Scientist: The target is a bacterial HEPN AbiU2-like domain-containing protein: MKIKTKQNMDGYLKYVVDNCKAAFDELCKTNKELVIGMSPKSNADVNHLGAMDRMIKDYLVIRVAGLFDKDTRTISFNIAFPQNQEVEKIEHEEIIKKIIENRNRFVGHSDRDYIMANNFIIPTDEICSSNLKSLLEKLEHLLFIDE

The starting design is a 65-residue minibinder: MNVDLDKLSKAELREFIKKLAKEKAEKNPDKGDALYKQLSFTSRQSGDIHPEEELKEAIRAIDAV

In silico complex, binder last:
Amino acid sequence: MKIKTKQNMDGYLKYVVDNCKAAFDELCKTNKELVIGMSPKSNADVNHLGAMDRMIKDYLVIRVAGLFDKDTRTISFNIAFPQNQEVEKIEHEEIIKKIIENRNRFVGHSDRDYIMANNFIIPTDEICSSNLKSLLEKLEHLLFIDE
Amino acid sequence: MNVDLDKLSKAELREFIKKLAKEKAEKNPDKGDALYKQLSFTSRQSGDIHPEEELKEAIRAIDAV
């Protein structure tokens, strides 16, 4: 039973990590389209791409933060890989801490003090980055070697 | 522009994009305009994930604005 339960948690985590990687790729495509000089754009197109940027970012914030949830009723890397040093190292990376705080205080809840500080949206260049890509790949690797 | 893009590292290209886009955005008086929005986005949002040749193409296009 414990082995099957662990296998089911790893399967769910792979689903989430795969979706995070797909969303990261879509965010990077949107980032490329918005960089001027790739193609001329109308106001409608720029507004649409801006909305996509915000929505994909919110998805990533929700899902990446959820990977480090500590509630024993959830499925996260902290639950599936208890006291794992690599998971702890990744969770304490600055971008991951920022994502977790943003999910808790803005995307998931409307924390008054956090939102009124006027910096509740993480800039896309902090998320659309080789650093976050590398961290997602490290999480994927943990699932691969645990098979 | 007189900068040899082939001599810049990827990190230097990325910073040059942000700086150039910021300069061009500051010259645009209409903040509701699509060009301003793209330049403003580019000045902050050009991630480090893009290949060098794409960064060079973007620099050339921004410079032409």
């Amino acid at each position: 039973m414990k082995i099957k339960t662990k296998q089911n948690m790893d399967g769910y985590l792979k689903y989430v990590v795969d979706n995070c990687k797909a969303a990261f790729d879509e965010l990077c495509k949107t980032n490329k389209e918005l960089v001027i000089g790739m193609s001329p754009k109308s106001n409608a197109d720029v507004n649409h791409l801006g909305a996509m940027d915000r929505m994909i970012k919110d998805y990533l914030v929700i899902r990446v933060a959820g990977l480090f949830d500590k509630d024993t009723r959830t499925i996260s890397f902290n639950i599936a890989f208890p006291q794992n040093q690599e998971v702890e190292k990744i969770e304490h990376e600055e971008i991951i801490k920022k994502i977790i705080e943003n999910r808790n205080r803005f995307v998931g809840h409307s924390d008054r003090d956090y939102i009124m500080a006027n910096n509740f949206i993480i800039p896309t260049d902090e998320i659309c980055s080789s650093n976050l890509k590398s961290l997602l790949e490290k999480l994927e690797h943990l699932l691969f070697i645990d098979e | 522009m007189n900068v040899d893009l082939d001599k810049l590292s990827k990190a230097e290209l990325r910073e040059f994009i942000k700086k150039l886009a910021k300069e061009k955005a500051e010259k645009n008086p209409d903040k509701g305009d699509a060009l301003y929005k793209q330049l403003s986005f580019t000045s902050r949002q050009s991630g480090d994930i893009h290949p060098e040749e794409e960064l060079k193409e973007a620099i050339r296009a921004i410079d032409a604005v």

How does it sit?

Colleague: Its second helix lies against target L34, V35, N43 and V46. The following loop reaches target C28, N31, C128 and S130, while the first and third helices form salt bridges to target D125 and K32, respectively. These structures are computed, as is every verdict on whether binding strengthens, weakens or holds; nothing is measured.

Scientist: Take the binder replacements L39M, F41V, A58R and I62F. F41 rests on target L34, A58 grazes V35 and I36, and the other two have no steady partner.

Colleague: The predicted effect is negative, and the variant cannot be placed reliably. Valine may be too short to replace the ring, or arginine too bulky for its spot.

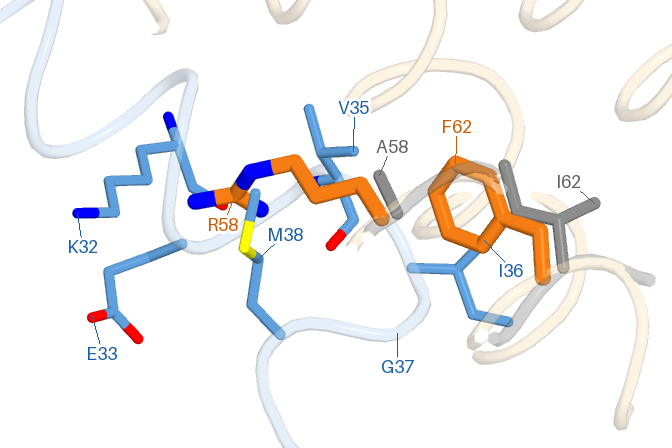
A58R and I62F overlaid on the earlier pose near target V35, I36 and M38, with old side chains gray, new ones orange and target residues blue. The close-ups each come from a single predicted structure, whose polar contacts are dashed; only those that persist from model to model count as bonds in the text.

Scientist: What about K37R, Q38W, Q45T and A58V? K37 contacts target V46 and N47, Q38 hydrogen-bonds to the L34 backbone, Q45 bonds to N31 and T124, and A58 brushes V35 and I36.

Colleague: Here the predicted effect is negative, with an uncertain pose. Losing both glutamines could cost hydrogen bonds, but four simultaneous replacements obscure the cause.

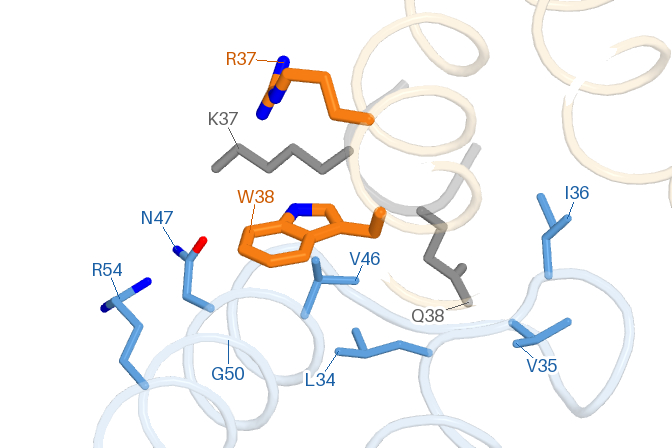
Q38W and K37R overlaid on the earlier pose near target L34, V46 and N47.

Scientist: And Q38L with Q45T, changing just those glutamines that bond to target L34, N31 and T124?

Colleague: That pair has a negative predicted effect and no dependable placement. Leucine's side chain cannot hydrogen-bond, and threonine has less reach than glutamine, so either could be responsible.

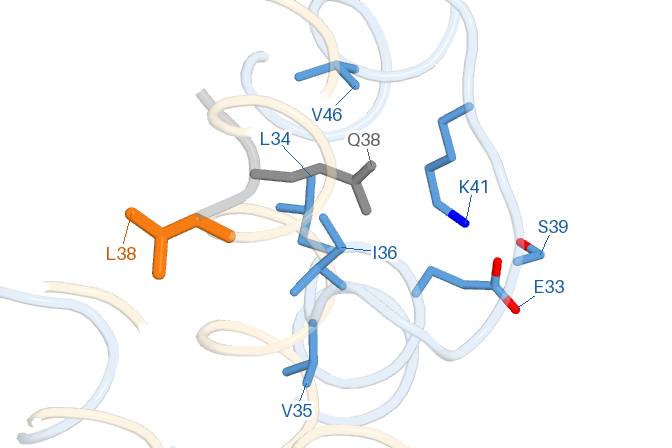
Q38L overlaid on the earlier pose near target L34, K41 and V46.

Scientist: Consider K37Q and I49P. K37 lies against target V46 and bonds to N47; I49 nestles against C28 and C128.

Colleague: The prediction is negative, and the pose is unresolved. Proline may distort the loop and cover the cysteines poorly, though the loss of lysine could also matter.

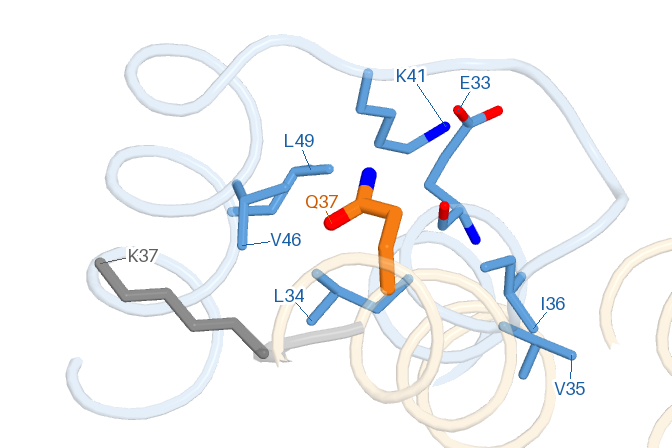
K37Q overlaid on the earlier pose near target L34, K41 and V46.

Scientist: How does E54L fare alone? E54 leans on target K32 and forms a salt bridge with it.

Colleague: Its predicted effect is negative, with no trustworthy pose. Leucine cannot pair with lysine's positive charge, which suggests that the salt bridge helps position the third helix.

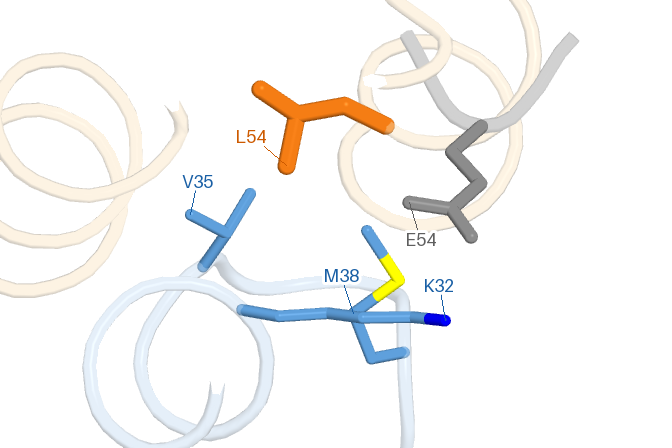
E54L overlaid on the earlier pose near target K32, V35 and M38.

Scientist: Suppose we combine F41S, G47E, E54D and I62M. F41 meets target L34, the G47 backbone bonds to N31, E54 pairs with K32, and I62 has no steady contact.

Colleague: Together they have a negative predicted effect and leave the placement uncertain. Serine gives up a broad nonpolar surface, one plausible cost among several.

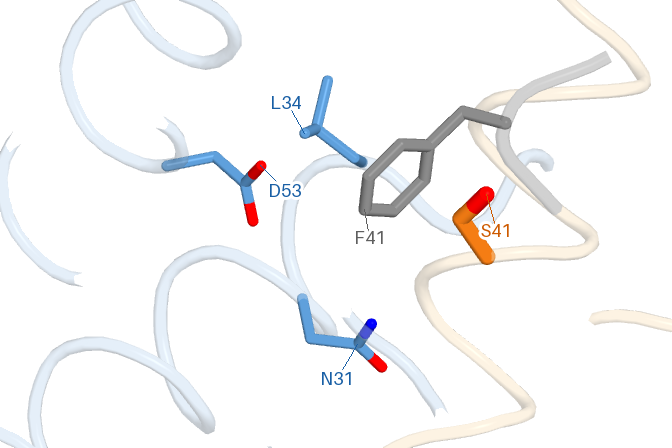
F41S overlaid on the earlier pose near target N31, L34 and D53.

Scientist: What does E54P do, again replacing the partner of target K32?

Colleague: The effect on binding is predicted to be negative, without a reliable pose. Like leucine, proline lacks the charge, probably their shared problem. It may also disturb the helix.

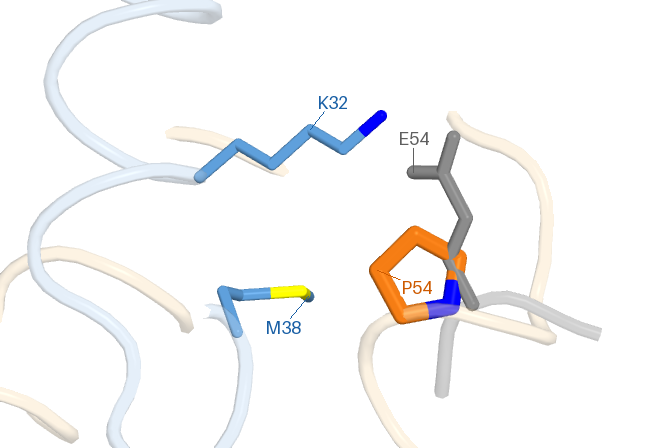
E54P overlaid on the earlier pose near target K32 and M38.

Scientist: And N28F with I62V? Neither original residue touches the target steadily.

Colleague: The predicted effect comes out negative, and the binder finds no convincing position. The contacts do not explain why.

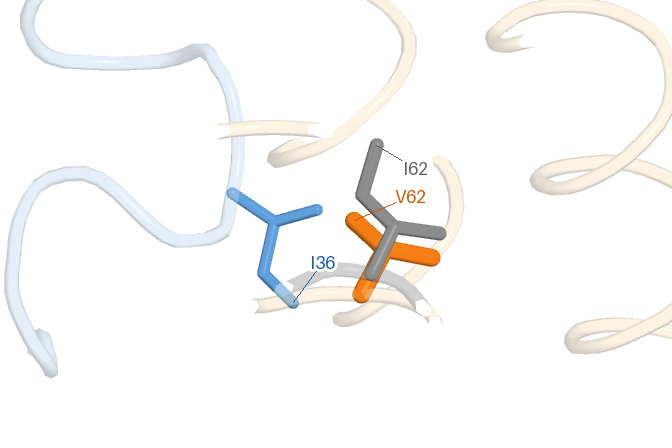
I62V overlaid on the earlier pose near target I36.

Scientist: Take F41L, S46T, E54A and I62F. F41 sits against target L34, S46 skims N31 and V35, E54 pairs with K32, and I62 has no regular partner.

Colleague: Negative again in the prediction, with a doubtful pose. Alanine cannot make the salt bridge, which fits the earlier results at 54 without isolating the cause. The starting sequence remains the working design.

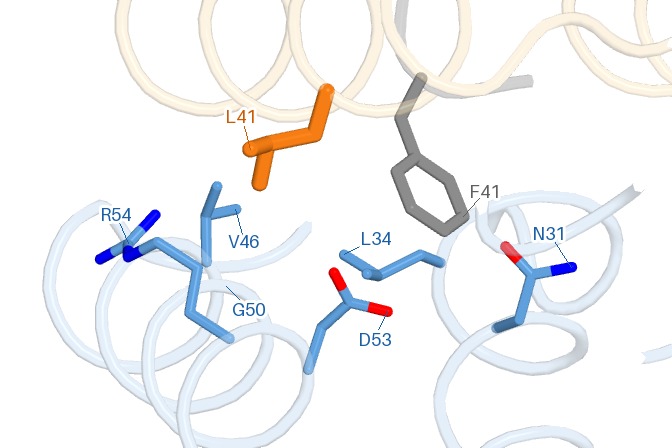
F41L near target N31, L34 and D53.

Scientist: What about G47L alone? That loop glycine's backbone hydrogen-bonds to target N31.

Colleague: The predicted effect is positive and large, so this becomes the working design. The backbone bond gives way to leucine resting against target V35. Elsewhere, binder A34 gains contact with target V46, and binder R44 forms a salt bridge with target D125. Leucine probably covers a nonpolar patch that glycine, lacking a side chain, leaves open, helping the whole interface settle.

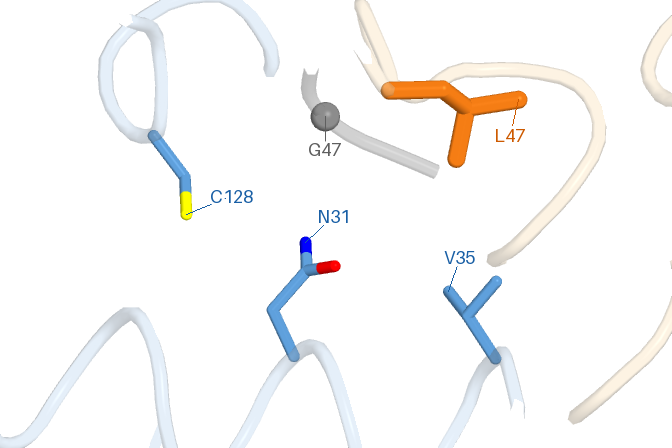
G47L near target N31, V35 and C128.

Scientist: On that working design, how about D33L? D33 sits in a loop and only grazes target N43.

Colleague: It has a strongly negative predicted effect, and the pose becomes unreliable. So faint a contact hardly explains that. Aspartate might stabilize the start of the second helix, or suit this polar edge better than leucine.

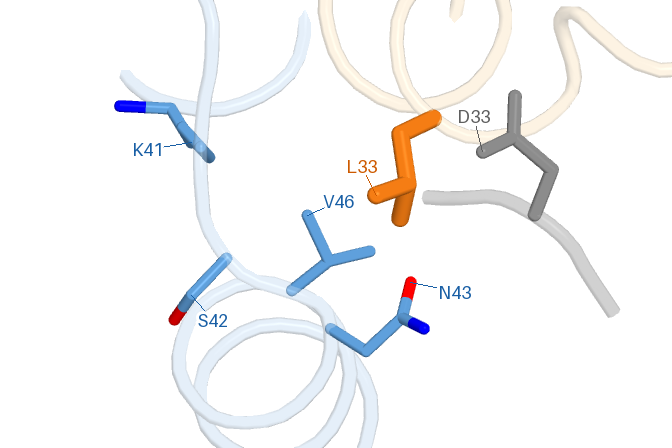
D33L overlaid on the earlier pose near target K41, S42 and N43.

Scientist: Consider K37R with S46P. K37 contacts target V46 and bonds to N47, while S46 now bonds to the C128 backbone.

Colleague: The predicted effect is positive, and both enter the working design. R37 keeps lysine's contacts and adds a hydrogen bond to target N43. P46 trades serine's bond for packing against target E126 and S129. Arginine offers more hydrogen-bond donors and proline may steady the loop, but their contributions cannot be separated.

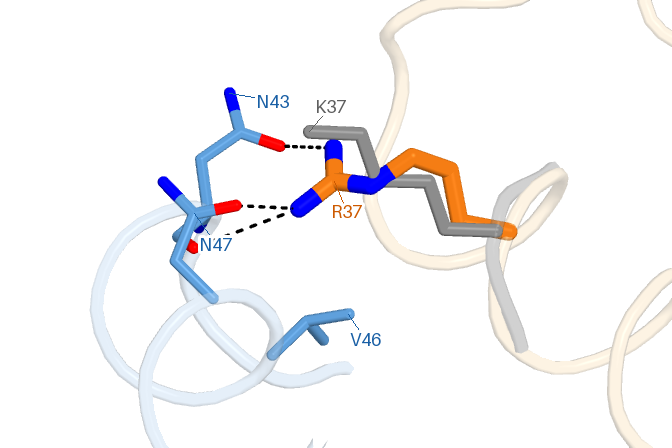
K37R near target N43, V46 and N47.

Scientist: What happens with T42G, P46L, E54D and I62Y? T42 rests on target V35, P46 on E126 and S129, and I62 on M38. E54 pairs with K32 and touches I36.

Colleague: The predicted effect is heavily negative. G42 nearly loses target V35, L46 shifts onto that valine, and D54 keeps the salt bridge but loses I36. Y62 still meets target M38 and adds a bond to the V35 backbone. Binder Q38 and Q45 rearrange their contacts, and binder I49 loses target N31. Lost packing and a more flexible backbone may outweigh the new bonds.

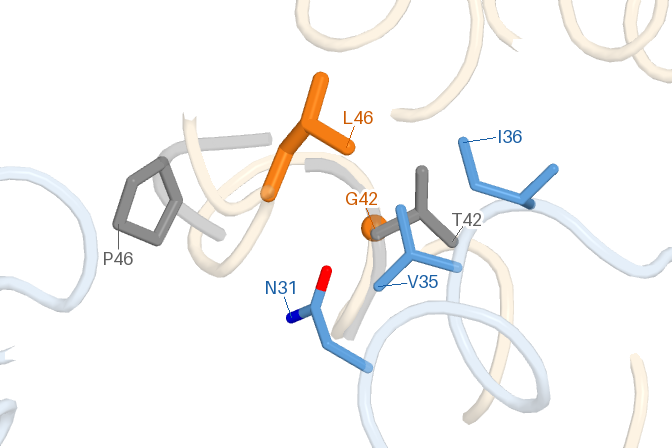
P46L and T42G near target N31, V35 and I36, with the old binder overlaid on the new pose.

Scientist: And D33N, Q38H, Q45R and A58F? D33 brushes target N43, and A58 brushes V35 and I36. Q45 bonds to N31, while Q38 bonds to the L34 backbone and fits against M38, K41 and V46.

Colleague: This variant's predicted effect is large and negative, with no secure placement. Q38 has many neighbors, so a rigid ring may fit poorly there, though any of the four could contribute.

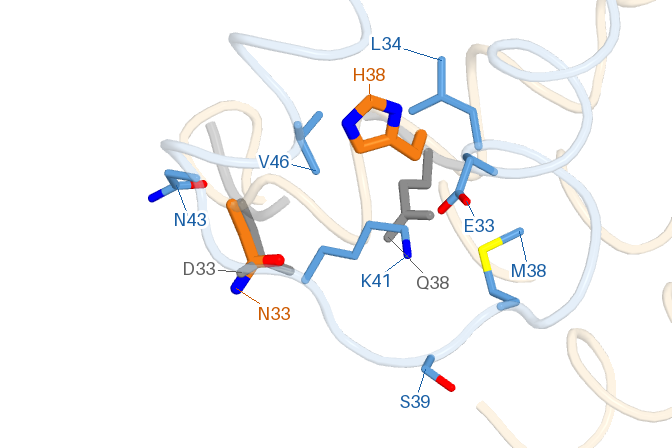
Q38H and D33N overlaid on the earlier pose near target L34, K41, N43 and V46.

Scientist: Take Q38M, F41L, L47V and E54D. Q38 has those same partners, F41 covers target L34, V35 and D53, L47 meets V35, and E54 contacts K32 and I36.

Colleague: They look conservative, yet the predicted effect is sharply negative and the pose uncertain. Methionine lacks glutamine's amide and the other three are smaller, so several small losses may add up.

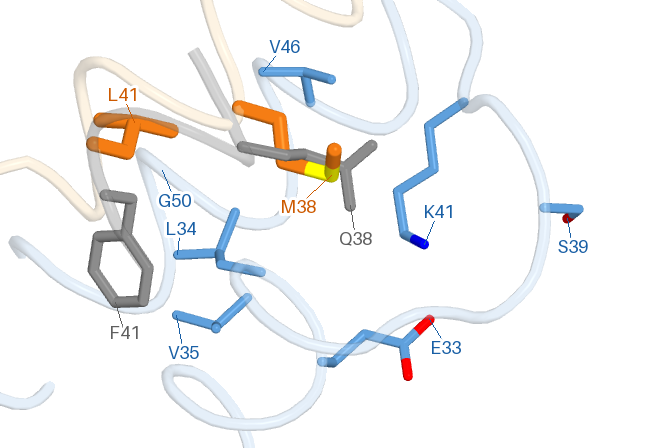
Q38M and F41L near target L34, V35, K41 and V46.

Scientist: What of I49E by itself? I49 is tucked among target C28, N31, C128 and S129.

Colleague: The prediction shows a large negative effect and no dependable pose. Burying a charge beside two cysteines probably costs the glutamate its surrounding water with little in return.

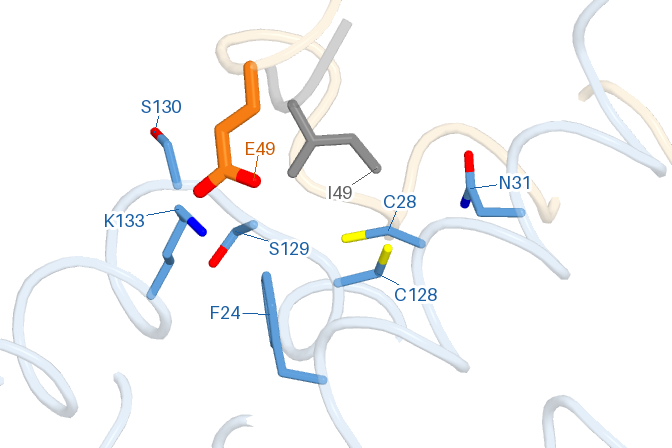
I49E overlaid on the earlier pose near target F24, C28, C128 and S129.

Scientist: Suppose we use L39A, F41H, T42I and I49M. L39 skims target M38, F41 covers L34, V35 and D53, T42 meets V35, and I49 occupies the site by the cysteines.

Colleague: Their predicted effect is strongly negative, leaving the placement unresolved. Histidine is more polar than phenylalanine and methionine more flexible than isoleucine; either might loosen the fit.

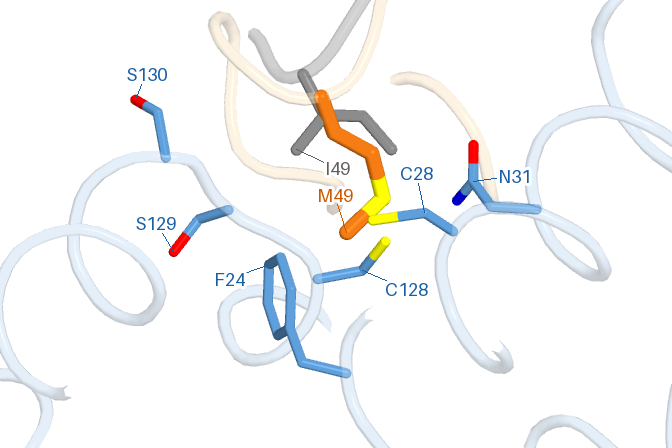
I49M overlaid on the earlier pose near target C28, N31 and C128.

Scientist: And D48I with I49L? D48 lies against target S129 and S130, bonding to both the backbone and side chain of S130. I49 sits next door, against the cysteines.

Colleague: A large negative effect is predicted, again without a reliable pose. Isoleucine cannot reproduce aspartate's side-chain hydrogen bonding, and leucine branches differently from isoleucine. Neither is isolated as the cause.

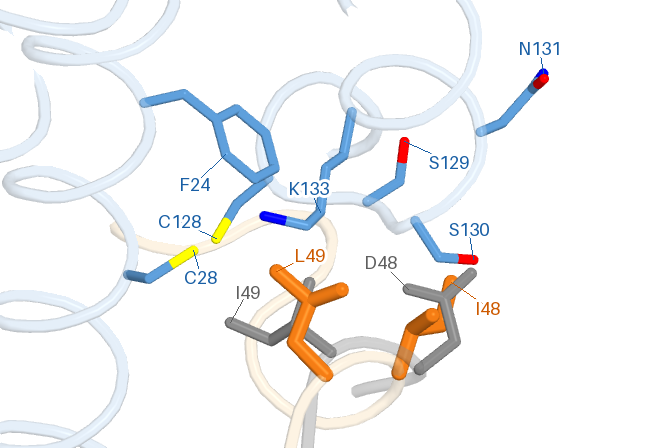
I49L and D48I overlaid on the earlier pose near target C28, C128, S129 and S130.

Scientist: Consider N28F, H50Y, E57K and A61L. H50 bonds to target N31 and rests on K32 and I36, A61 touches M38, and N28 and E57 have no steady partners.

Colleague: The predicted effect is positive, and all four join the working design. Y50 keeps histidine's contacts and adds a hydrogen bond to the target K32 backbone. F28 and K57 make no steady contact, and L61 only grazes target I36 and M38. Binder R37 loses its bond to target N43, and binder I49 its contact with N31. Tyrosine's longer reach is a plausible explanation, but no variant tests it alone.

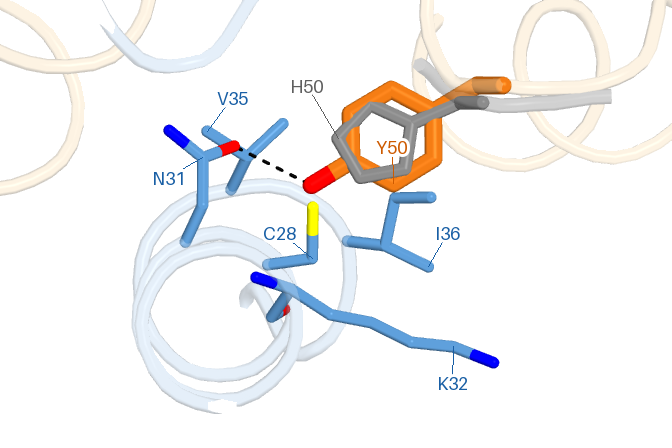
H50Y near target N31, K32 and I36.

Scientist: Which design is best overall?

Colleague: That one, carrying N28F, K37R, S46P, G47L, H50Y, E57K and A61L. Its modelled interface is confident, and its predicted binding is far better than the start's.

Its sequence is: MNVDLDKLSKAELREFIKKLAKEKAEKFPDKGDALYRQLSFTSRQPLDIYPEEELKKAIRLIDAV

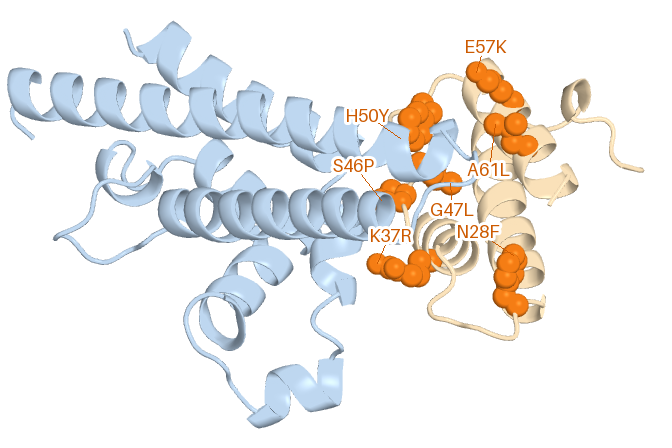
The whole final complex, with the target pale blue, the binder pale orange and the side chains that differ from the start as orange spheres.

Scientist: So what does this target want from a binder?

Colleague: The predictions favor nonpolar cover over target L34 and V35, supplied by binder F41, T42 and L47, with leucine at 47 the clearest single gain. They also favor a nonpolar residue such as isoleucine at 49, against target C28 and C128, and glutamate at 54, opposite target K32.

Polar partners surround that core. Binder Q38 bonds to the target L34 backbone, R44 pairs with target D125, Q45 reaches target N31 and D125, and D48 holds target S130. Arginine at 37, proline at 46 and tyrosine at 50 are favored too, though only as parts of combinations.

The predictions argue against a negative charge at 49, a nonpolar residue at 54, and leucine in place of D33, despite its faint contact. Shrinking F41 or replacing Q38, Q45 or D48 also looks risky, although that evidence comes only from variants with several replacements.